The starting design was a 119-residue nanobody (VHH) modelled against the bacterial UPF0434 protein PYK22_02866.

Target sequence: MAISKELLEILVCPLCKTKVELKPDGSGLKCAQCKRVYPIRDDIPVMLIDEAQIEDDQPQVSSGTAS

Starting nanobody: QVKLEESGGGLVQAGRSLRLSCAASEHYSENYVNGWFRQAPGKERESVAVINYEGDRISYADSVKGRFTISRDNAKKTLYLQMNSLKPEDTAVYYCAAADLGYPSPWSWGQGTQVTVSS

A model of the two together, with the target as the first chain:
Amino acid sequence: MAISKELLEILVCPLCKTKVELKPDGSGLKCAQCKRVYPIRDDIPVMLIDEAQIEDDQPQVSSGTAS
Amino acid sequence: QVKLEESGGGLVQAGRSLRLSCAASEHYSENYVNGWFRQAPGKERESVAVINYEGDRISYADSVKGRFTISRDNAKKTLYLQMNSLKPEDTAVYYCAAADLGYPSPWSWGQGTQVTVSS
């Protein structure tokens, strides 16, 4: 069963305590404040900080610039 | 895995009220969310109401807003749905559901309880 609208409305980022949004492709739930994307497994959101990846829109510093 | 059992369904006239209960086999943890869903003949199962563990975040389907109230009593391991101003369109099998968002597993579902609203 897909994630219902009603479930989405009550979900919050466990870190920021702000509402998360379903990504347009359905791949995860993104917190706009911290940029964490929480995974969805078997149509259940995994609302754990340790399971989220940060999807930062800013360019990453390449490994060659750490000198 | 939590086991769920609904009760309180029945046949009622439109405009009347029913209260559904859902008993759990064990205490919920803080990462659980709970909900009531329903399925009318020939239709897909739809979400009716969802509530978080603390009971301070609640959402309702538009079709039931202002008429239905979800609540929970964590000490009694019980979820409730108060259904007021019932309409024939509310006729369905109502399911209690639970999911642990901190330990992902499939939704747990009860067996369902029939609610029939006559005009």

Numbering is sequential along each chain, with no antibody scheme applied. All structures and outcomes were computed, not measured, with a model's rating of the interface standing in for binding.

The nanobody sat across two patches. At the target's N-terminal helix, its Val33 and Val50 covered Leu7 and Ile10, its Ser47 and Ser59 hydrogen-bonded to Glu6 and Glu9 respectively, and its Arg57 reached the backbone at the helix end. Framework residues Phe37 and Trp109 lay against the target's Met1. At a largely hydrophobic target loop, CDR3 placed Leu101 against Pro45 and Met47, Pro104 against Val46, and Trp107 against Ile44. This design was the first lead.

## Mutant 1: S59H

S59H, in CDR2, was inferior to the starting design by the score. Ser59 had rested against the target's Glu6 and Glu9, hydrogen-bonding to the latter. The mutant could not be placed reliably, so its contacts are unknown, but an imidazole may be too bulky this close to the helix.

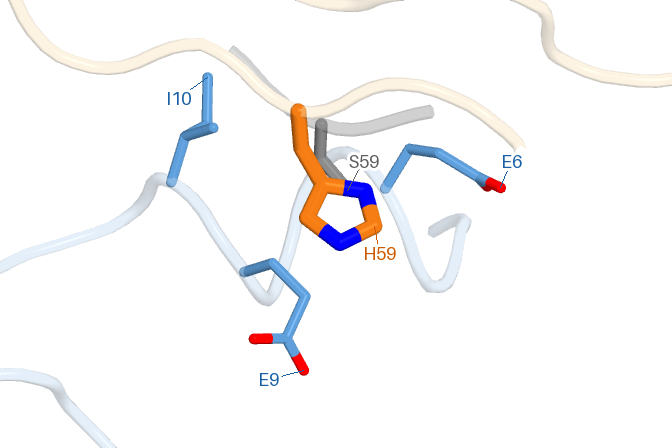
S59H beside the target's Glu6, Glu9 and Ile10, with the old side chain gray, the new one orange and target residues blue. Throughout, dashed lines are the polar contacts of just the one model drawn; the text follows the consensus of the predictions, so the two can differ.

## Mutant 2: I51L and L101D

Combining I51L in CDR2 with L101D in CDR3 gave a large predicted loss. Ile51 had only grazed the target's Ile10, whereas Leu101 had lain against Pro45 and Met47 and shared a backbone hydrogen bond with Met47. No dependable pose emerged. A carboxylate on that nonpolar surface is the likelier culprit, though neither mutation was tested alone.

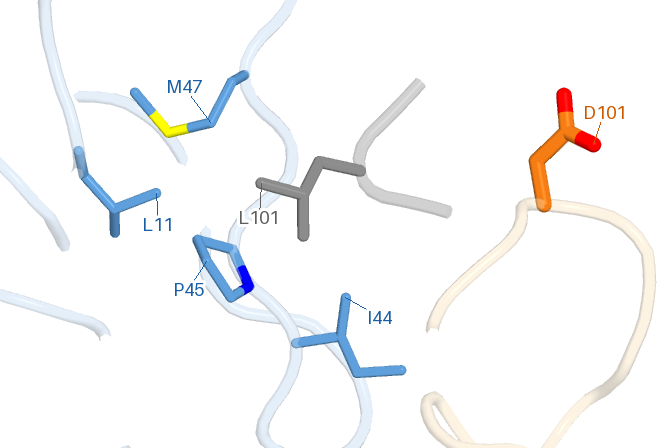
L101D, laid onto the earlier design's pose, with the target's Leu11, Ile44, Pro45 and Met47.

## Mutant 3: S59I and P104E

With S59I and P104E, the nanobody was far less likely to bind, by the model. Its position on the target was again uncertain. Isoleucine could not offer the hydroxyl that Ser59 had presented to the target's Glu9, and glutamate put a charge where Pro104 had met the target's Val46. Either or both could have been responsible.

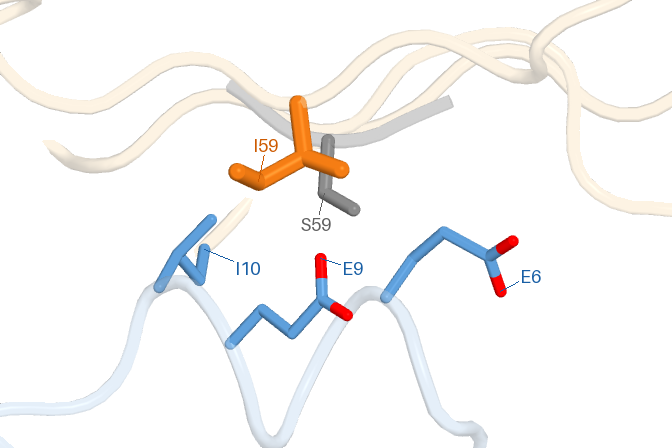
S59I with the target's Glu6, Glu9 and Ile10.

## Mutant 4: A99L and G102H

The CDR3 pair A99L and G102H made the modelled interaction stronger. Ala99 and Gly102 had hardly reached the target; now Leu99 settled against its Ile44 and Pro45, and His102 against its Leu48. The binder's Leu101 traded Pro45 for Leu11, while Val33 lost the target's Leu7 and Trp107 lost Ile44. Larger side chains plausibly covered hydrophobic surface left open before, although their shares could not be separated here. This mutant became the current lead.

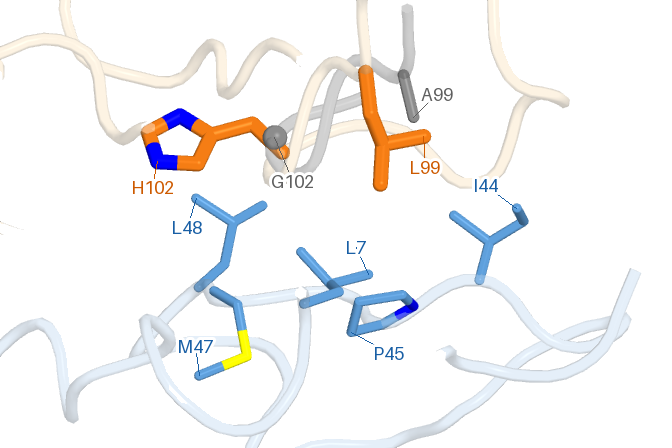
A99L and G102H with the target's Leu7, Ile44, Pro45, Met47 and Leu48.

## Mutant 5: P104R

P104R left the score about level with the current lead. Arginine kept proline's contact with the target's Val46, presumably through its aliphatic stem, but brought a positive charge near the target's Arg41. Any benefit of extra reach may have been offset by repulsion. The mutation was not kept.

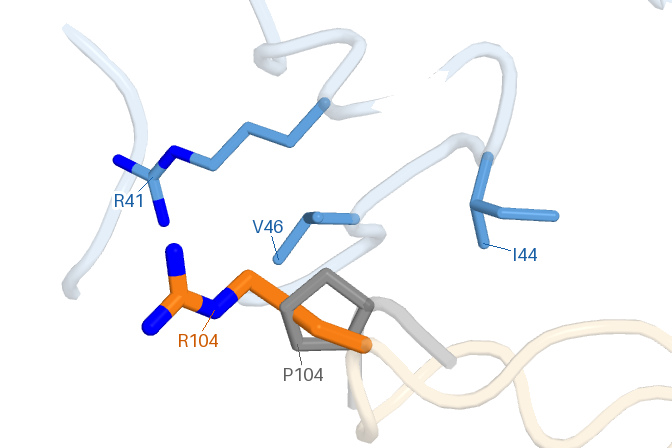
P104R with the target's Arg41, Ile44 and Val46.

## Mutant 6: Y103F

Y103F, also in CDR3, made no appreciable difference to predicted binding. Tyrosine had skimmed the target's Ile44, and phenylalanine skimmed Ile44 and Val46. The hydroxyl seemed to matter little at this peripheral position, and the lead was unchanged.

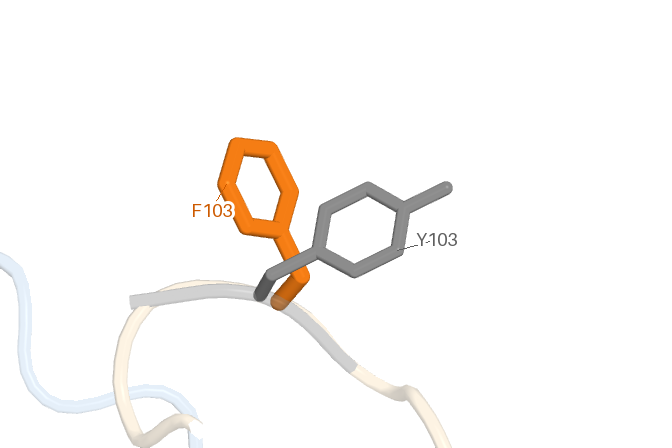
Y103F, with no target residue close enough to be drawn.

## Mutant 7: R57G

The CDR2 mutant R57G was expected to be a weaker binder than the current lead. Arg57 had hydrogen-bonded to the backbone of the target's Glu9 and Ile10 while lying against Ile10 and Val12. Glycine retained only a faint touch on Ile10. Arginine suits the end of a helix, where carbonyls are left exposed, and losing both that bonding and the packing probably explains the result.

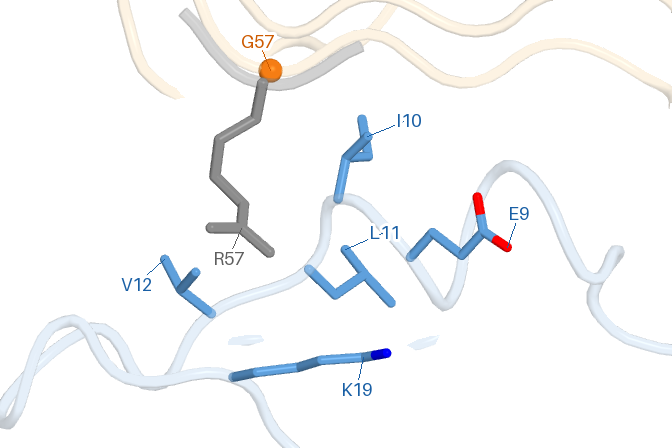
R57G with the target's Glu9, Ile10, Leu11, Val12 and Lys19.

## Mutant 8: L99H and P104R

L99H together with P104R produced a predicted loss. His99 still met the target's Ile44 but no longer Pro45, and Arg104 moved off Val46 to lie against the like-charged Arg41. Since P104R alone had been neutral, suspicion fell on L99H, by itself or in combination. A polar ring probably fits this hydrophobic spot less well than leucine.

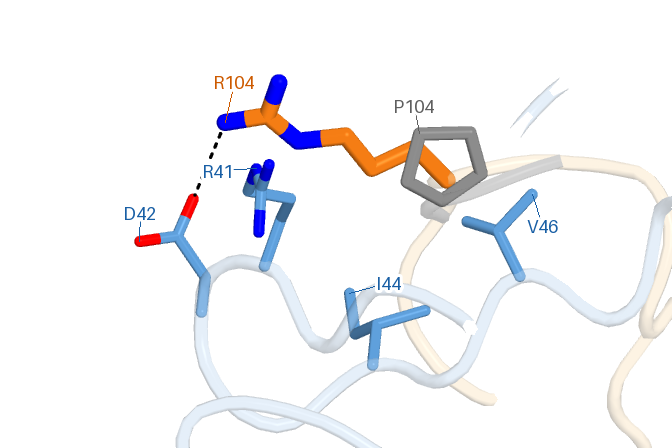
P104R in the double mutant, with the target's Arg41, Asp42, Ile44 and Val46.

## Mutant 9: P104F

P104F was superior to the current lead by the score. Where proline had reached only the target's Val46, phenylalanine spanned Pro39, Arg41 and Val46. A broad, uncharged ring can lie along an arginine without repelling it, which likely helped. The binder's Pro106 picked up the target's Ile44 as Leu99 let go of it. Ser59 lost its hydrogen bond to the target's Glu9, suggesting that bond was dispensable. The mutation was carried forward.

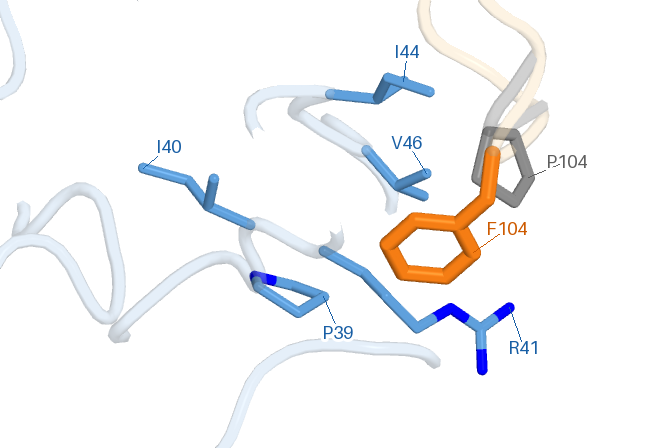
P104F with the target's Pro39, Ile40, Arg41, Ile44 and Val46.

## Mutant 10: I58R and S105A

Predicted binding held roughly steady with I58R in CDR2 and S105A in CDR3. Before and after, position 58 only brushed the target's Ile10, and position 105 its Ile44. Ser59 gained a hydrogen bond to the backbone of the target's Glu6, and Phe104 reached Ile44, but to no net benefit. Neither mutation was retained.

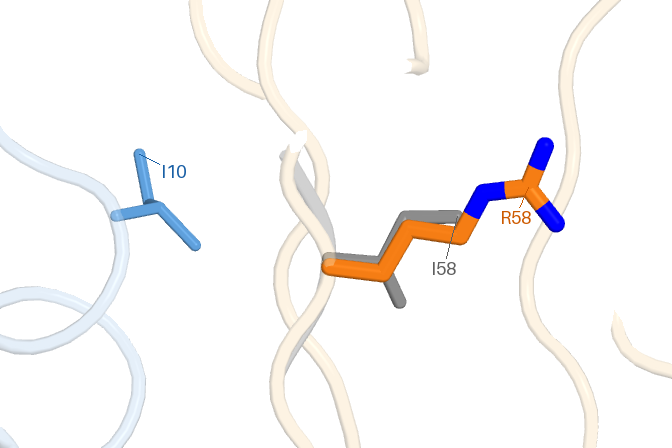
I58R with the target's Ile10.

## Mutant 11: Y103S

Y103S made the nanobody more likely to bind, by the model. Serine, like tyrosine, lay only at the fringe of the target's Ile44, Pro45 and Val46, so its own contacts do not explain the gain. Elsewhere, Leu99 recovered the target's Ile44, Pro106 gave it up, and Trp107 lost contact with Leu7. Removing the ring, which Y103F had preserved, may have let CDR3 settle differently. This became the current lead.

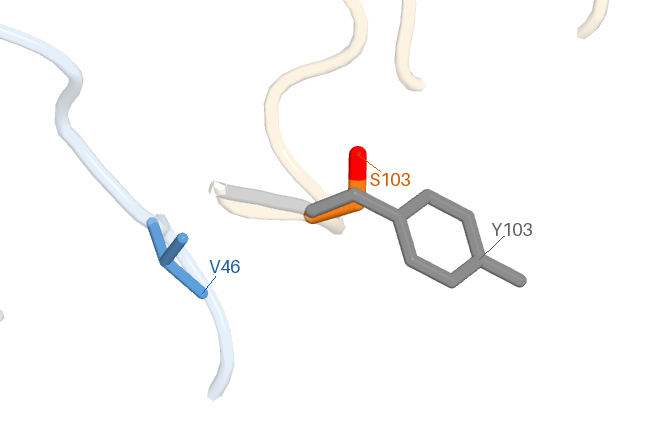
Y103S with the target's Val46.

## Mutant 12: S105L

S105L brought neither a predicted gain nor a loss. Leucine came no nearer to real contact with the target's Ile44 than serine had, so the added hydrophobic bulk apparently found nothing to cover. Ser105 stayed.

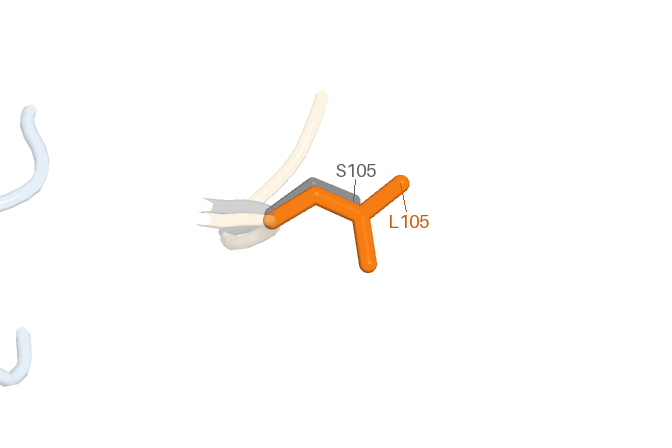
S105L, with no target residue near enough to be shown.

## Mutant 13: F104I

The modelled interaction got weaker with F104I. Isoleucine held on to the target's Val46 but fell short of Pro39 and Arg41, much as proline had. Hydrophobicity alone seemed insufficient without the ring's reach, and Phe104 remained.

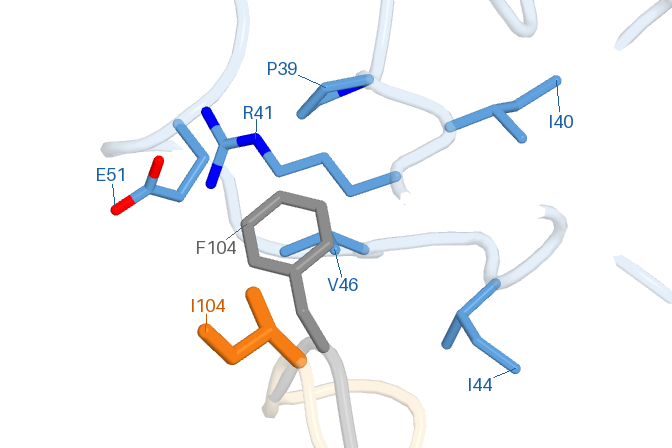
F104I with the target's Pro39, Ile40, Arg41, Ile44, Val46 and Glu51.

## Mutant 14: V50G and S59T

The CDR2 pair V50G and S59T was far inferior to the current lead by the score. Val50 had fitted against the target's Glu6, Leu7 and Ile10, whereas glycine scarcely reached Ile10. Thr59 extended serine's contact with Glu6 to Glu9 and Ile10. Meanwhile, the binder's Arg57 lost its hydrogen bond to the Ile10 backbone, and its Arg45 left the target's Met1. A cavity at position 50 is a plausible cause, but threonine may have contributed.

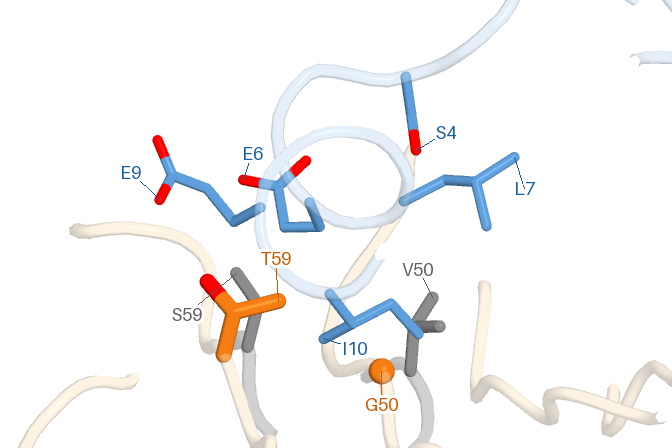
V50G and S59T with the target's Ser4, Glu6, Leu7, Glu9 and Ile10.

## Mutant 15: H102G

Reverting to glycine with H102G gave a mutant expected to bind more weakly. His102 had covered the target's Leu48, while glycine merely skirted Val46 and Leu48. Ser59 regained its hydrogen bond to the target's Glu9 without making up the difference. This isolated a contribution from His102, most likely its packing on Leu48, and the histidine was kept.

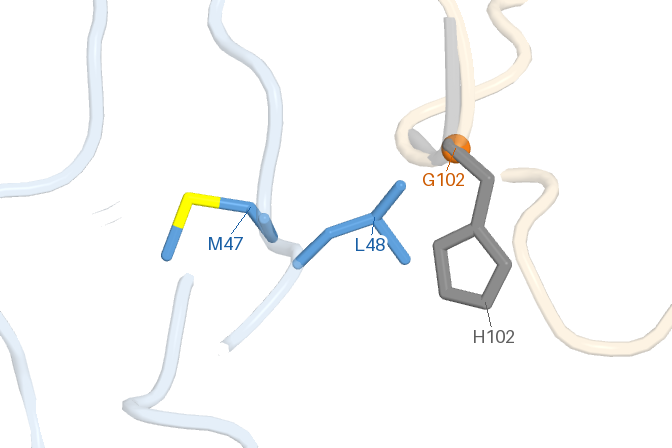
H102G with the target's Met47 and Leu48.

## Mutant 16: V50M and S59Y

A large predicted loss followed V50M and S59Y. Met50 met the same target residues as valine, Glu6, Leu7 and Ile10, and Tyr59 added Glu9 to serine's contact with Glu6. However, the binder's Asp62 lost a salt bridge to the target's Lys5, and its Arg45 came off Met1. The bulkier pair may have displaced the helix, though contacts alone hardly account for so large a drop, and neither mutation can be singled out.

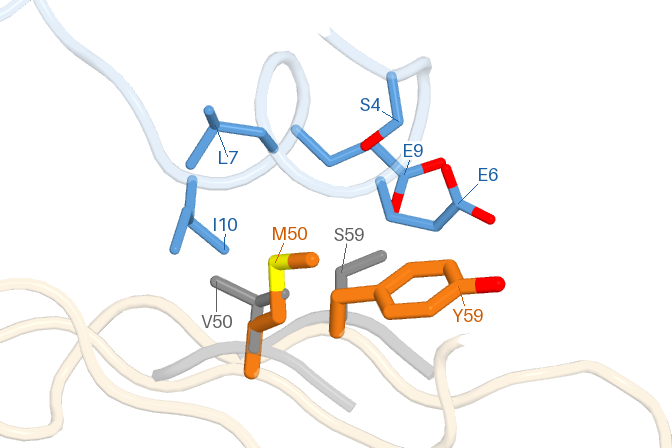
V50M and S59Y with the target's Ser4, Glu6, Leu7, Glu9 and Ile10.

## The final design

The best design was mutant 11, carrying A99L, G102H, Y103S and P104F, all in CDR3. It was far superior to the start by the score, and its interface was predicted with confidence.

Final nanobody: QVKLEESGGGLVQAGRSLRLSCAASEHYSENYVNGWFRQAPGKERESVAVINYEGDRISYADSVKGRFTISRDNAKKTLYLQMNSLKPEDTAVYYCAALDLHSFSPWSWGQGTQVTVSS

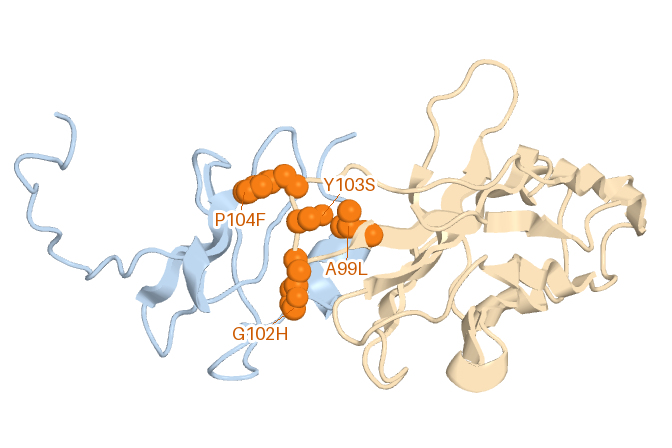
The final complex, with the target pale blue, the binder pale orange and side chains that differ from the start as orange spheres.

## What this target wants

Along the target's Pro39 to Leu48 stretch, the predictions favor broad, uncharged coverage from CDR3: leucine at 99 against Ile44 and Pro45, histidine at 102 over Leu48, and phenylalanine at 104 across Pro39, Arg41 and Val46. Leu101, against the target's Leu11 and Met47 and backbone-bonded to Met47, appears worth preserving. Serine was preferred to an aromatic ring at 103, while the changes tried at 58 and 105 mattered little.

At the target's helix, the predictions favor the original arrangement: Arg57 bonding to the backbone of Glu9 and Ile10, a compact Val50 against Leu7 and Ile10, and a small Ser59 beside Glu6. Framework contacts with the target's Met1, Lys5 and Glu6 completed the modelled interface but were never mutated directly.

The predictions argue against glycine at 57 or 102, isoleucine at 104 and histidine at 59. Histidine at 99, acidic residues at 101 or 104, resizing Val50 and other enlargements of Ser59 also look unfavorable, though that evidence came only from double mutants.